# Nanobody substitutions against a CENP-V/GFA domain-containing protein

The target was a CENP-V/GFA domain-containing protein from Gammaproteobacteria.

Target sequence: MVTGSCICNTIEFEVAGDDFEVVQCHCSKCRRITGSTADAMIVVPRNTLTWIKGLESISTYKSENGGGRSFCGNCGGPLPNEDGDVYWVPAGILNGDYKATVKAHIYVGSKLPWEEIGGSAPQYEENVT

Starting nanobody (numbered sequentially, not by an antibody scheme): QVQLQESGGGLVQAGGSLRLTCALSERTLDNYFLGWFRQPPGKEREFVASLSTSSGSTHYTDSVKGRFTISRDNAENTLYLQMNSLKTEDTAVYYCAALDLSALLSGDVKMYWGQGTQVTVSS

In silico complex, binder last:
């Protein structure tokens, strides 16, 4: 089990697993949602994630096109966002020693011009269709 | 799309064993989460065990650790759940499921579910 939390610790969760794949999305929406150079995303089956505390304090933004983000209503920290049978998990909020591999970077055609993407993972101008 | 078919469920005495089998339609499962879930009577479907096809890593919910073993036969394209030391609390409909992790690249992420097999553990 791997745990995660918002920075204020009002909200805590755990996920079954210790070896995850990360995709980094560099599109402008992902940059705006995170306030960063990319959104580093992990996907897990919904039933592998258990909320330990603070579920009632989660706030969710949903855009007109159905995309969304969950965050702590107290501190604004990003949280796993439910999407049907899965959760989209911000990779940066998982605690402890776990294995993660960056599988790919997508929408690198939209990355910030001052960012240099490190590592050897494949880079795609858009998503892989 | 992946088709899944469970088999091997049934009635068993507490302390007994069963092996569940899940036949998978897709031969190429390079980057999948494969899992067993169960739905006890009157409860929500819950996680039991998982296997990563890319790393071979396995994970178990606490209540089944040391009693259940998930495994995969690549040649037969089959997922197994070996259930030992069964308890009445293990009574549920058991489902196998698959998640294509490559779908992260396209954003079209979907879980595929089997139809379920009943496991009943009597005292």
């Amino acid at each position: 089990m791997v745990t995660g939390s918002c920075i204020c610790n009002t909200i805590e969760f755990e996920v079954a697993g210790d070896d995850f794949e990360v995709v980094q999305c560099h599109c402008s929406k992902c940059r705006r949602i995170t306030g960063s150079t990319a959104d580093a995303m992990i996907v897990v089956p919904r039933n592998t994630l258990t909320w330990i505390k603070g579920l009632e304090s989660i706030s969710t933004y949903k855009s007109e096109n159905g995309g969304g983000r969950s965050f702590c209503g107290n501190c604004g920290g990003p949280l796993p966002n439910e999407d049907g049978d899965v959760y989209w998990v911000p990779a940066g909020i998982l605690n402890g020693d776990y294995k993660a591999t960056v599988k790919a970077h997508i929408y690198v055609g939209s990355k910030l011009p001052w960012e240099e993407i490190g590592g050897s993972a494949p880079q795609y101008e858009e998503n892989v269709t | 799309q992946v088709q899944l078919q469970e088999s091997g469920g049934g009635l068993v005495q507490a302390g007994g064993s069963l092996r569940l089998t899940c036949a998978l339609s897709e031969r190429t499962l390079d980057n999948y989460f494969l899992g067993w879930f169960r739905q006890p009577p009157g409860k929500e479907r819950e996680f039991v065990a998982s296997l990563s096809t890319s790393s071979g890593s396995t994970h178990y919910t606490d209540s089944v650790k040391g009693r259940f073993t998930i495994s995969r036969d690549n040649a037969e394209n089959t997922l197994y759940l070996q259930m030992n030391s069964l308890k009445t609390e293990d009574t549920a409909v058991y489902y196998c499921a698959a998640l294509d992790l490559s779908a992260l690249l396209s954003g079209d992420v979907k879980m595929y579910w089997g139809q379920g097999t009943q496991v009943t553990v009597s005292s």

All structures and binding outcomes here came from predictions, and none was measured.

## CDR1 and CDR3

Applied to the starting nanobody, Asn31Asp in CDR1 with Val109Pro in CDR3 was predicted to be detrimental to binding. Asn31 had hydrogen-bonded to target Glu21. Aspartate formed a salt bridge with target Lys103 but also put a negative charge beside that glutamate. Proline kept valine's packing against target Val43 and Trp88 while losing Val86. Either substitution could have caused the decline, and the starting design remained the parent.

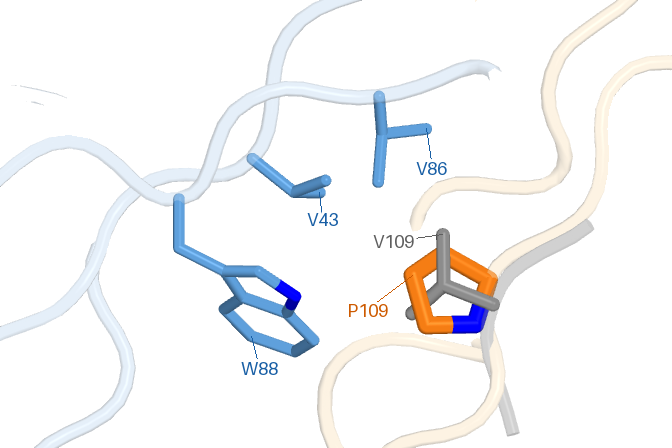
Val109Pro beside target Val43, Val86 and Trp88, with the old side chain gray, the new one orange and target residues blue. Throughout, dashed lines are the polar contacts of just the one model drawn; the description keeps to bonds found in a majority of the models.

The mutant combining Phe33Trp in CDR1 with Leu105Ile in CDR3 showed better predicted binding. Tryptophan lay against target Pro45 and Thr48, as phenylalanine had, but offered a broader ring. Leu105 had touched target Val23 and Val128 and shared a backbone hydrogen bond with the latter, whereas isoleucine settled against target Ala104, Tyr124 and Val128. A better nonpolar fit at either site may have explained the gain. This mutant became the parent.

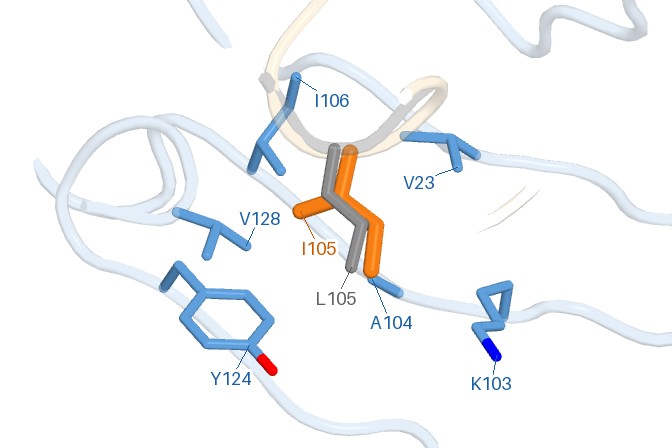
Leu105Ile with target Val23, Lys103, Ala104, Ile106, Tyr124 and Val128.

Judged against the new parent, the Val109Pro mutant's modelled hold on the target was neither firmer nor looser. Valine and proline, both compact and nonpolar, each met target Val43 and Trp88. This cast some suspicion on Asn31Asp in the first mutant, although the comparison was imperfect because Val109 now had no contact with target Val86 to lose. Valine was retained.

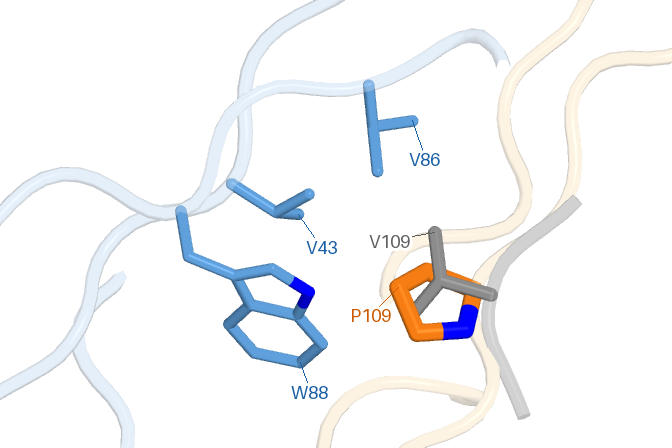
Val109Pro with target Val43, Val86 and Trp88.

## The nonpolar surface around target Val43 and Pro45

Next came Leu101Met with Ile105Met, a CDR3 pair that tended to leave predicted binding alone. Binder residue 101 moved its contact from target Glu21 to Val43, while Met105 kept isoleucine's partners, target Ala104, Tyr124 and Val128. Nearby, binder Leu104 gained contact with target Glu21 and Ile42, and binder Ser106 lost its backbone hydrogen bond to target Asn127. Both sites seemed to accept a flexible hydrophobic side chain, though opposing effects could have cancelled. The parent was unchanged.

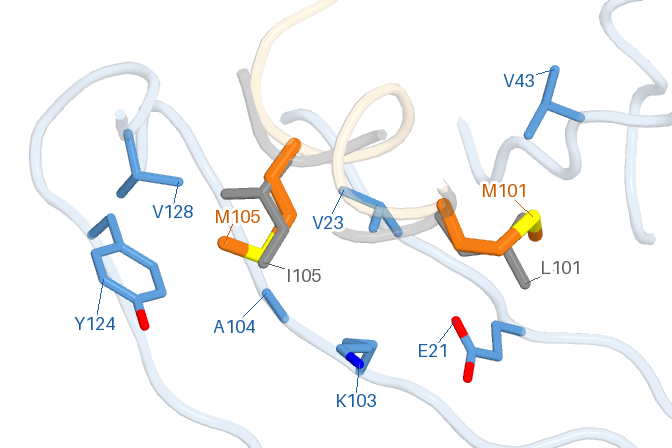
Leu101Met and Ile105Met with target residues including Glu21, Val43, Ala104, Tyr124 and Val128.

Leu104Gly, also in CDR3, was predicted to be highly detrimental to binding. Leucine had rested on a hydrophobic patch formed by target Val23, Val43 and Trp88. Glycine, lacking a side chain, made only a backbone hydrogen bond to target Asn127, while binder Ser106 lost its own bond to that residue. Binder Ile105 also shifted from target Ala104 and Tyr124 to Cys25 and Met41. Removing the leucine probably uncovered the patch and let the loop rearrange, and the substitution was dropped.

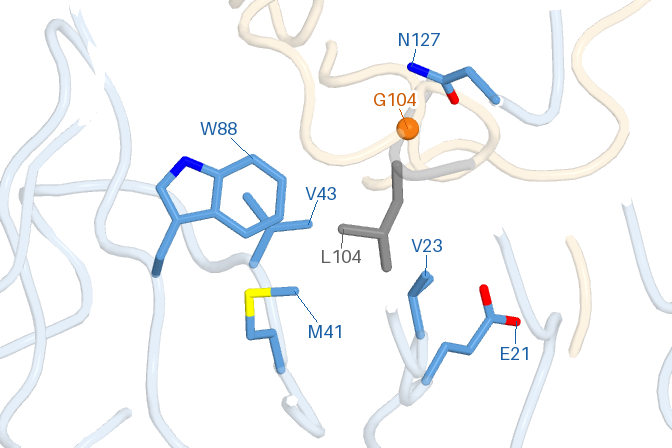
Leu104Gly with target residues including Val23, Val43, Trp88 and Asn127.

The CDR3 mutant carrying Leu99Phe and Met111Asn showed much poorer predicted binding. In the parent, Leu99 touched target Pro45 and Val86, and Met111 touched target Pro45 and Asp85. The mutant could not be placed reliably on the target, so its contacts were unknown. Crowding by the rigid phenyl ring and loss of methionine's nonpolar reach were both plausible causes. Neither substitution was kept.

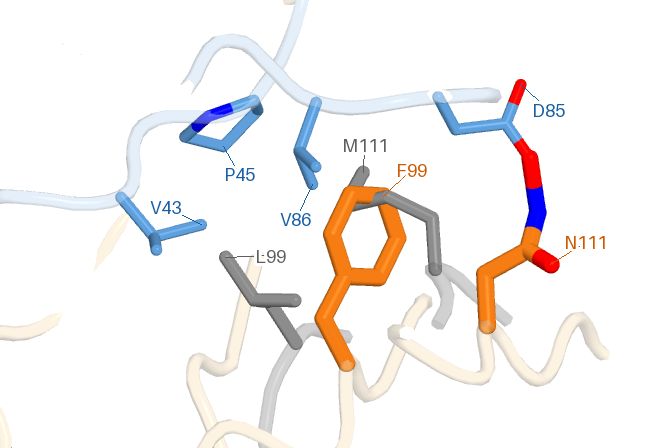
Leu99Phe and Met111Asn with target Val43, Pro45, Asp85 and Val86.

Compared with the parent, the mutant with Trp33Tyr and Val109Pro had a looser computed hold on the target. Tryptophan had spanned target Pro45 and Thr48, but tyrosine reached only Pro45, although binder Phe37 picked up a contact with Thr48. Proline again preserved the contacts with target Val43 and Trp88. Since Val109Pro alone had been neutral in this parent, Trp33Tyr was the likely cause, perhaps because its smaller ring covered less surface. The parent stood.

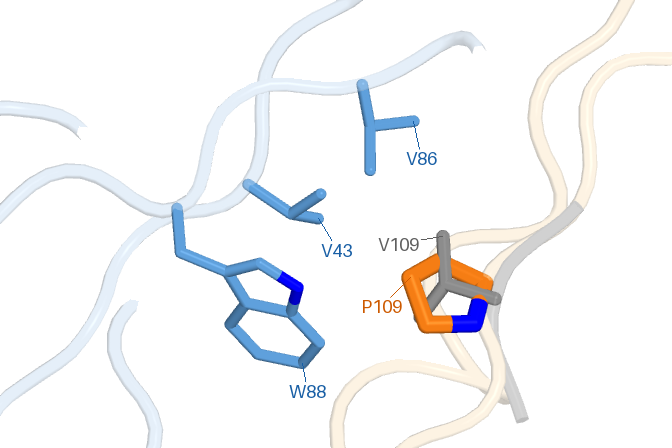
Val109Pro near target Val43, Val86 and Trp88.

Then came Leu99Trp in CDR3, which greatly worsened predicted binding. Leucine had fitted against target Pro45 and Val86, and no trustworthy arrangement of the complex emerged with tryptophan. Both mutants with an aromatic residue at 99 had thus fared badly, suggesting that the site had room for a branched aliphatic chain but not a bulky ring. Leucine stayed.

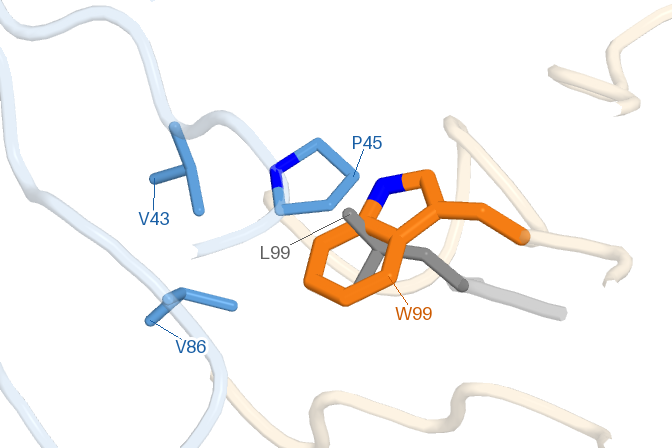
Leu99Trp with target Val43, Pro45 and Val86.

## The acidic stretch from target Asp18 to Glu21

Applied together, Asn31Asp in CDR1 and Ser52Ile in CDR2 were predicted to be beneficial for binding. Asp31 again exchanged a hydrogen bond to target Glu21 for a salt bridge with Lys103, while sitting near the glutamate's like charge. Ser52 had made no consistent contact, and isoleucine only grazed target Asp19.

Elsewhere, binder Ser57 gained packing against target Asp19, binder His59 bonded to the backbone of target Gly17, and binder Phe37 reached target Thr48. Binder Arg45 lost its backbone hydrogen bond to target Asn47. Isoleucine may have helped indirectly by settling CDR2, but the direct contacts did not clearly explain the gain, and neither substitution was tested alone. Both were carried into the new parent.

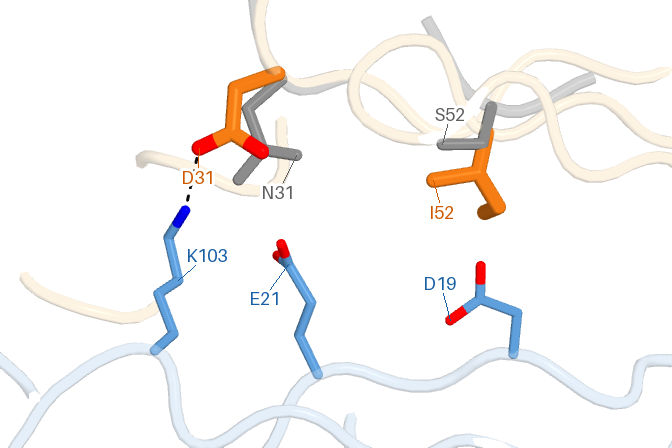
Asn31Asp and Ser52Ile with target Asp19, Glu21 and Lys103.

The CDR2 mutant with Ser54Gly and Ser55Ile showed poorer predicted binding. Glycine gave up serine's faint contact with target Glu21, and Ile55 replaced a hydrogen bond to target Asp19 with simple packing. In CDR3, Leu104 traded target Lys103 for Glu21, and Val109 gained target Val86. A hydrocarbon is a poor replacement for a hydroxyl beside a carboxylate, which may have explained the loss, though glycine could also have loosened the loop. The pair was discarded.

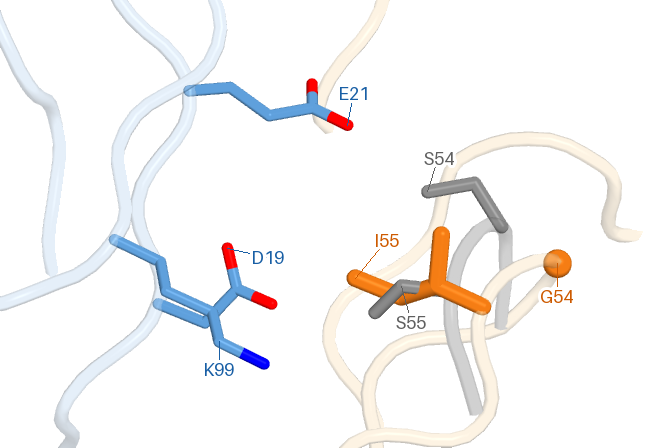
Ser54Gly and Ser55Ile with target Asp19, Glu21 and Lys99.

Judged against the parent, the Ser57Tyr mutant's predicted hold was far looser. This CDR2 serine had both touched and hydrogen-bonded to target Asp19. Tyrosine lay against target Asp18 and Asp19 but directed its hydrogen bond to Asp18. Binder Ser55 lost its bond to Asp19 too, and binder Leu99 and Leu104 lost contact with target Val43 and Lys103, respectively. The long ring probably disrupted an arrangement in which two small hydroxyls shared one aspartate. Serine was retained.

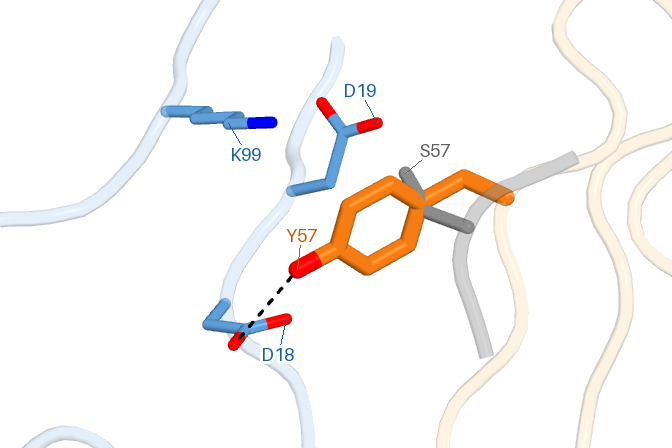
Ser57Tyr with target Asp18, Asp19 and Lys99.

Next was Ser54Lys in CDR2, which tended to leave modelled binding alone. Serine had only brushed target Glu21, and lysine ended up near the like charge of target Lys103 with no salt bridge to the glutamate. Gains elsewhere, including a backbone hydrogen bond from binder Met111 to target Asp85, may have offset any repulsion. It was not carried forward.

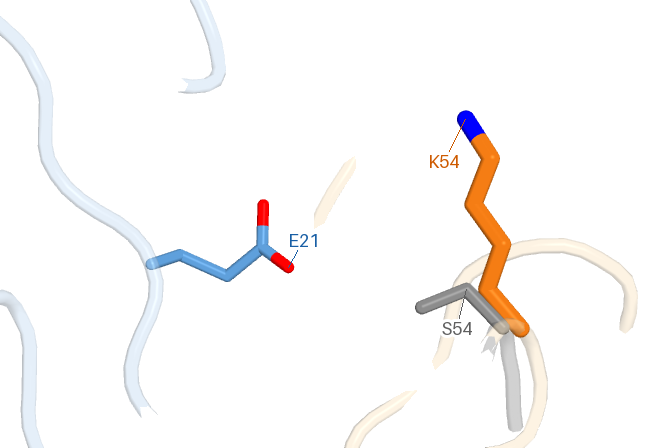
Ser54Lys with target Glu21.

At the same position, Ser54Asn was predicted to be neutral for binding. Asparagine made no lasting target contact, and binder Leu99 lost touch with target Val43, as it had in the lysine mutant. Serine's marginal contact with target Glu21 apparently mattered little. The parent again stood.

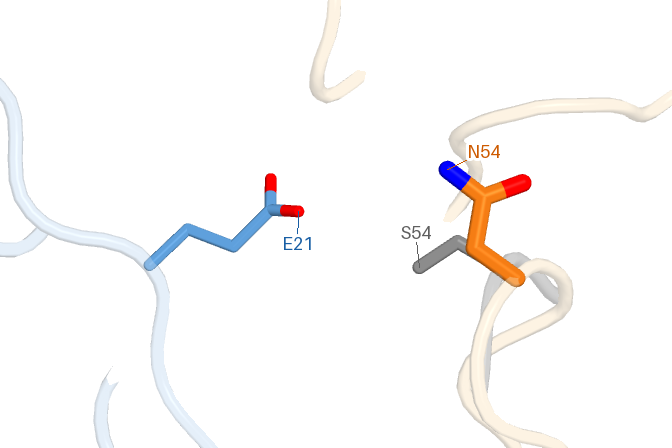
Ser54Asn with target Glu21.

## The loops flanking target Glu21

The CDR3 mutant Leu104Met showed better predicted binding. Leucine had contacted target Val23, Val43, Trp88 and Lys103. Methionine kept the first three, gave up Lys103 and added Glu21 and Ile42. Target Glu21 also gained a hydrogen bond from binder Ser54 and packing from binder Leu101. The longer, unbranched side chain probably followed the hydrophobic patch more closely, consistent with the heavy cost of glycine here. This mutant became the parent.

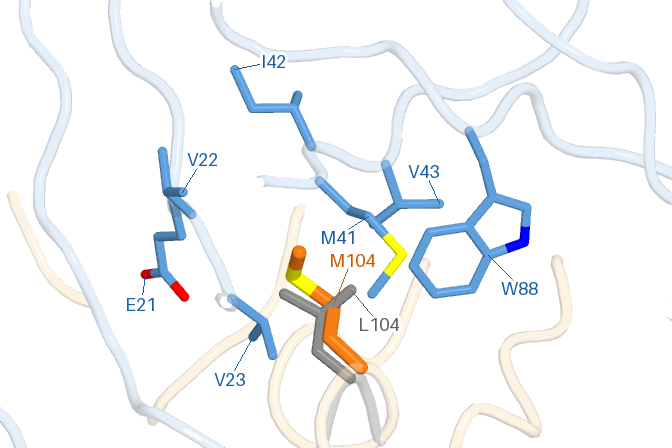
Leu104Met with target residues including Glu21, Val23, Ile42, Val43 and Trp88.

Against that parent, the Asp31Gly mutant's computed hold was neither firmer nor looser. Glycine made no steady contact from CDR1, removing both the salt bridge with target Lys103 and the like-charge approach to Glu21. Binder Ile105 lost packing against target Lys103, Ala104 and Tyr124 but gained a backbone hydrogen bond with Val128. Aspartate's attraction and repulsion may have roughly cancelled, hinting that Ser52Ile had mattered more in their joint gain. Asp31 was kept.

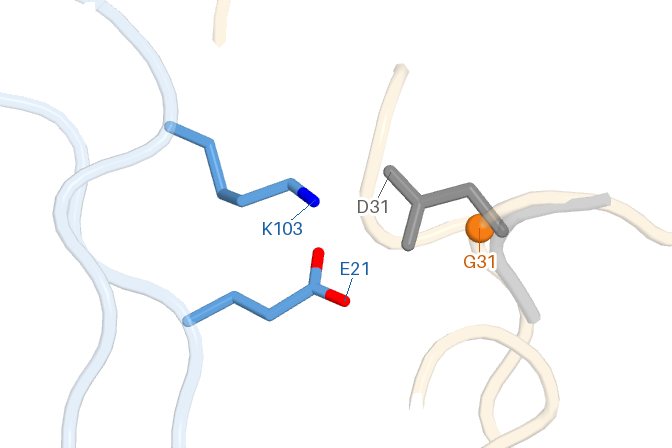
Asp31Gly with target Glu21 and Lys103.

## The whole interface

The best design carried Asn31Asp, Phe33Trp, Ser52Ile, Leu104Met and Leu105Ile. It was predicted to bind far better than the start, with a confidently modelled interface.

Final sequence: QVQLQESGGGLVQAGGSLRLTCALSERTLDDYWLGWFRQPPGKEREFVASLITSSGSTHYTDSVKGRFTISRDNAENTLYLQMNSLKTEDTAVYYCAALDLSAMISGDVKMYWGQGTQVTVSS

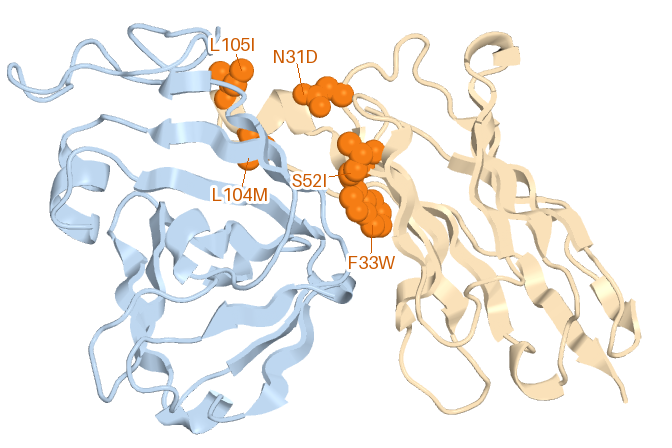
The final complex, with the target pale blue, the binder pale orange and side chains that differ from the start as orange spheres.

The predictions favored a hydrophobic CDR3 over target Val23, Val43 and Trp88, with methionine preferred to leucine at binder position 104. Isoleucine or methionine appeared to serve at 105, and valine or proline at 109. Around target Pro45, they favored binder Leu99 and the broad ring of Trp33, accompanied by Met111 and the untested framework contacts of Phe37, Phe47 and Trp113. At target Asp19, they favored small hydrogen-bonding serines at binder positions 55 and 57, possibly supported by Ile52. Binder positions 31 and 54 were more forgiving.

The changes to avoid, by these predictions, were removing the side chain at 104 or placing a bulky ring at 99 or 57, and probably also shrinking the ring at 33 or making 55 hydrophobic.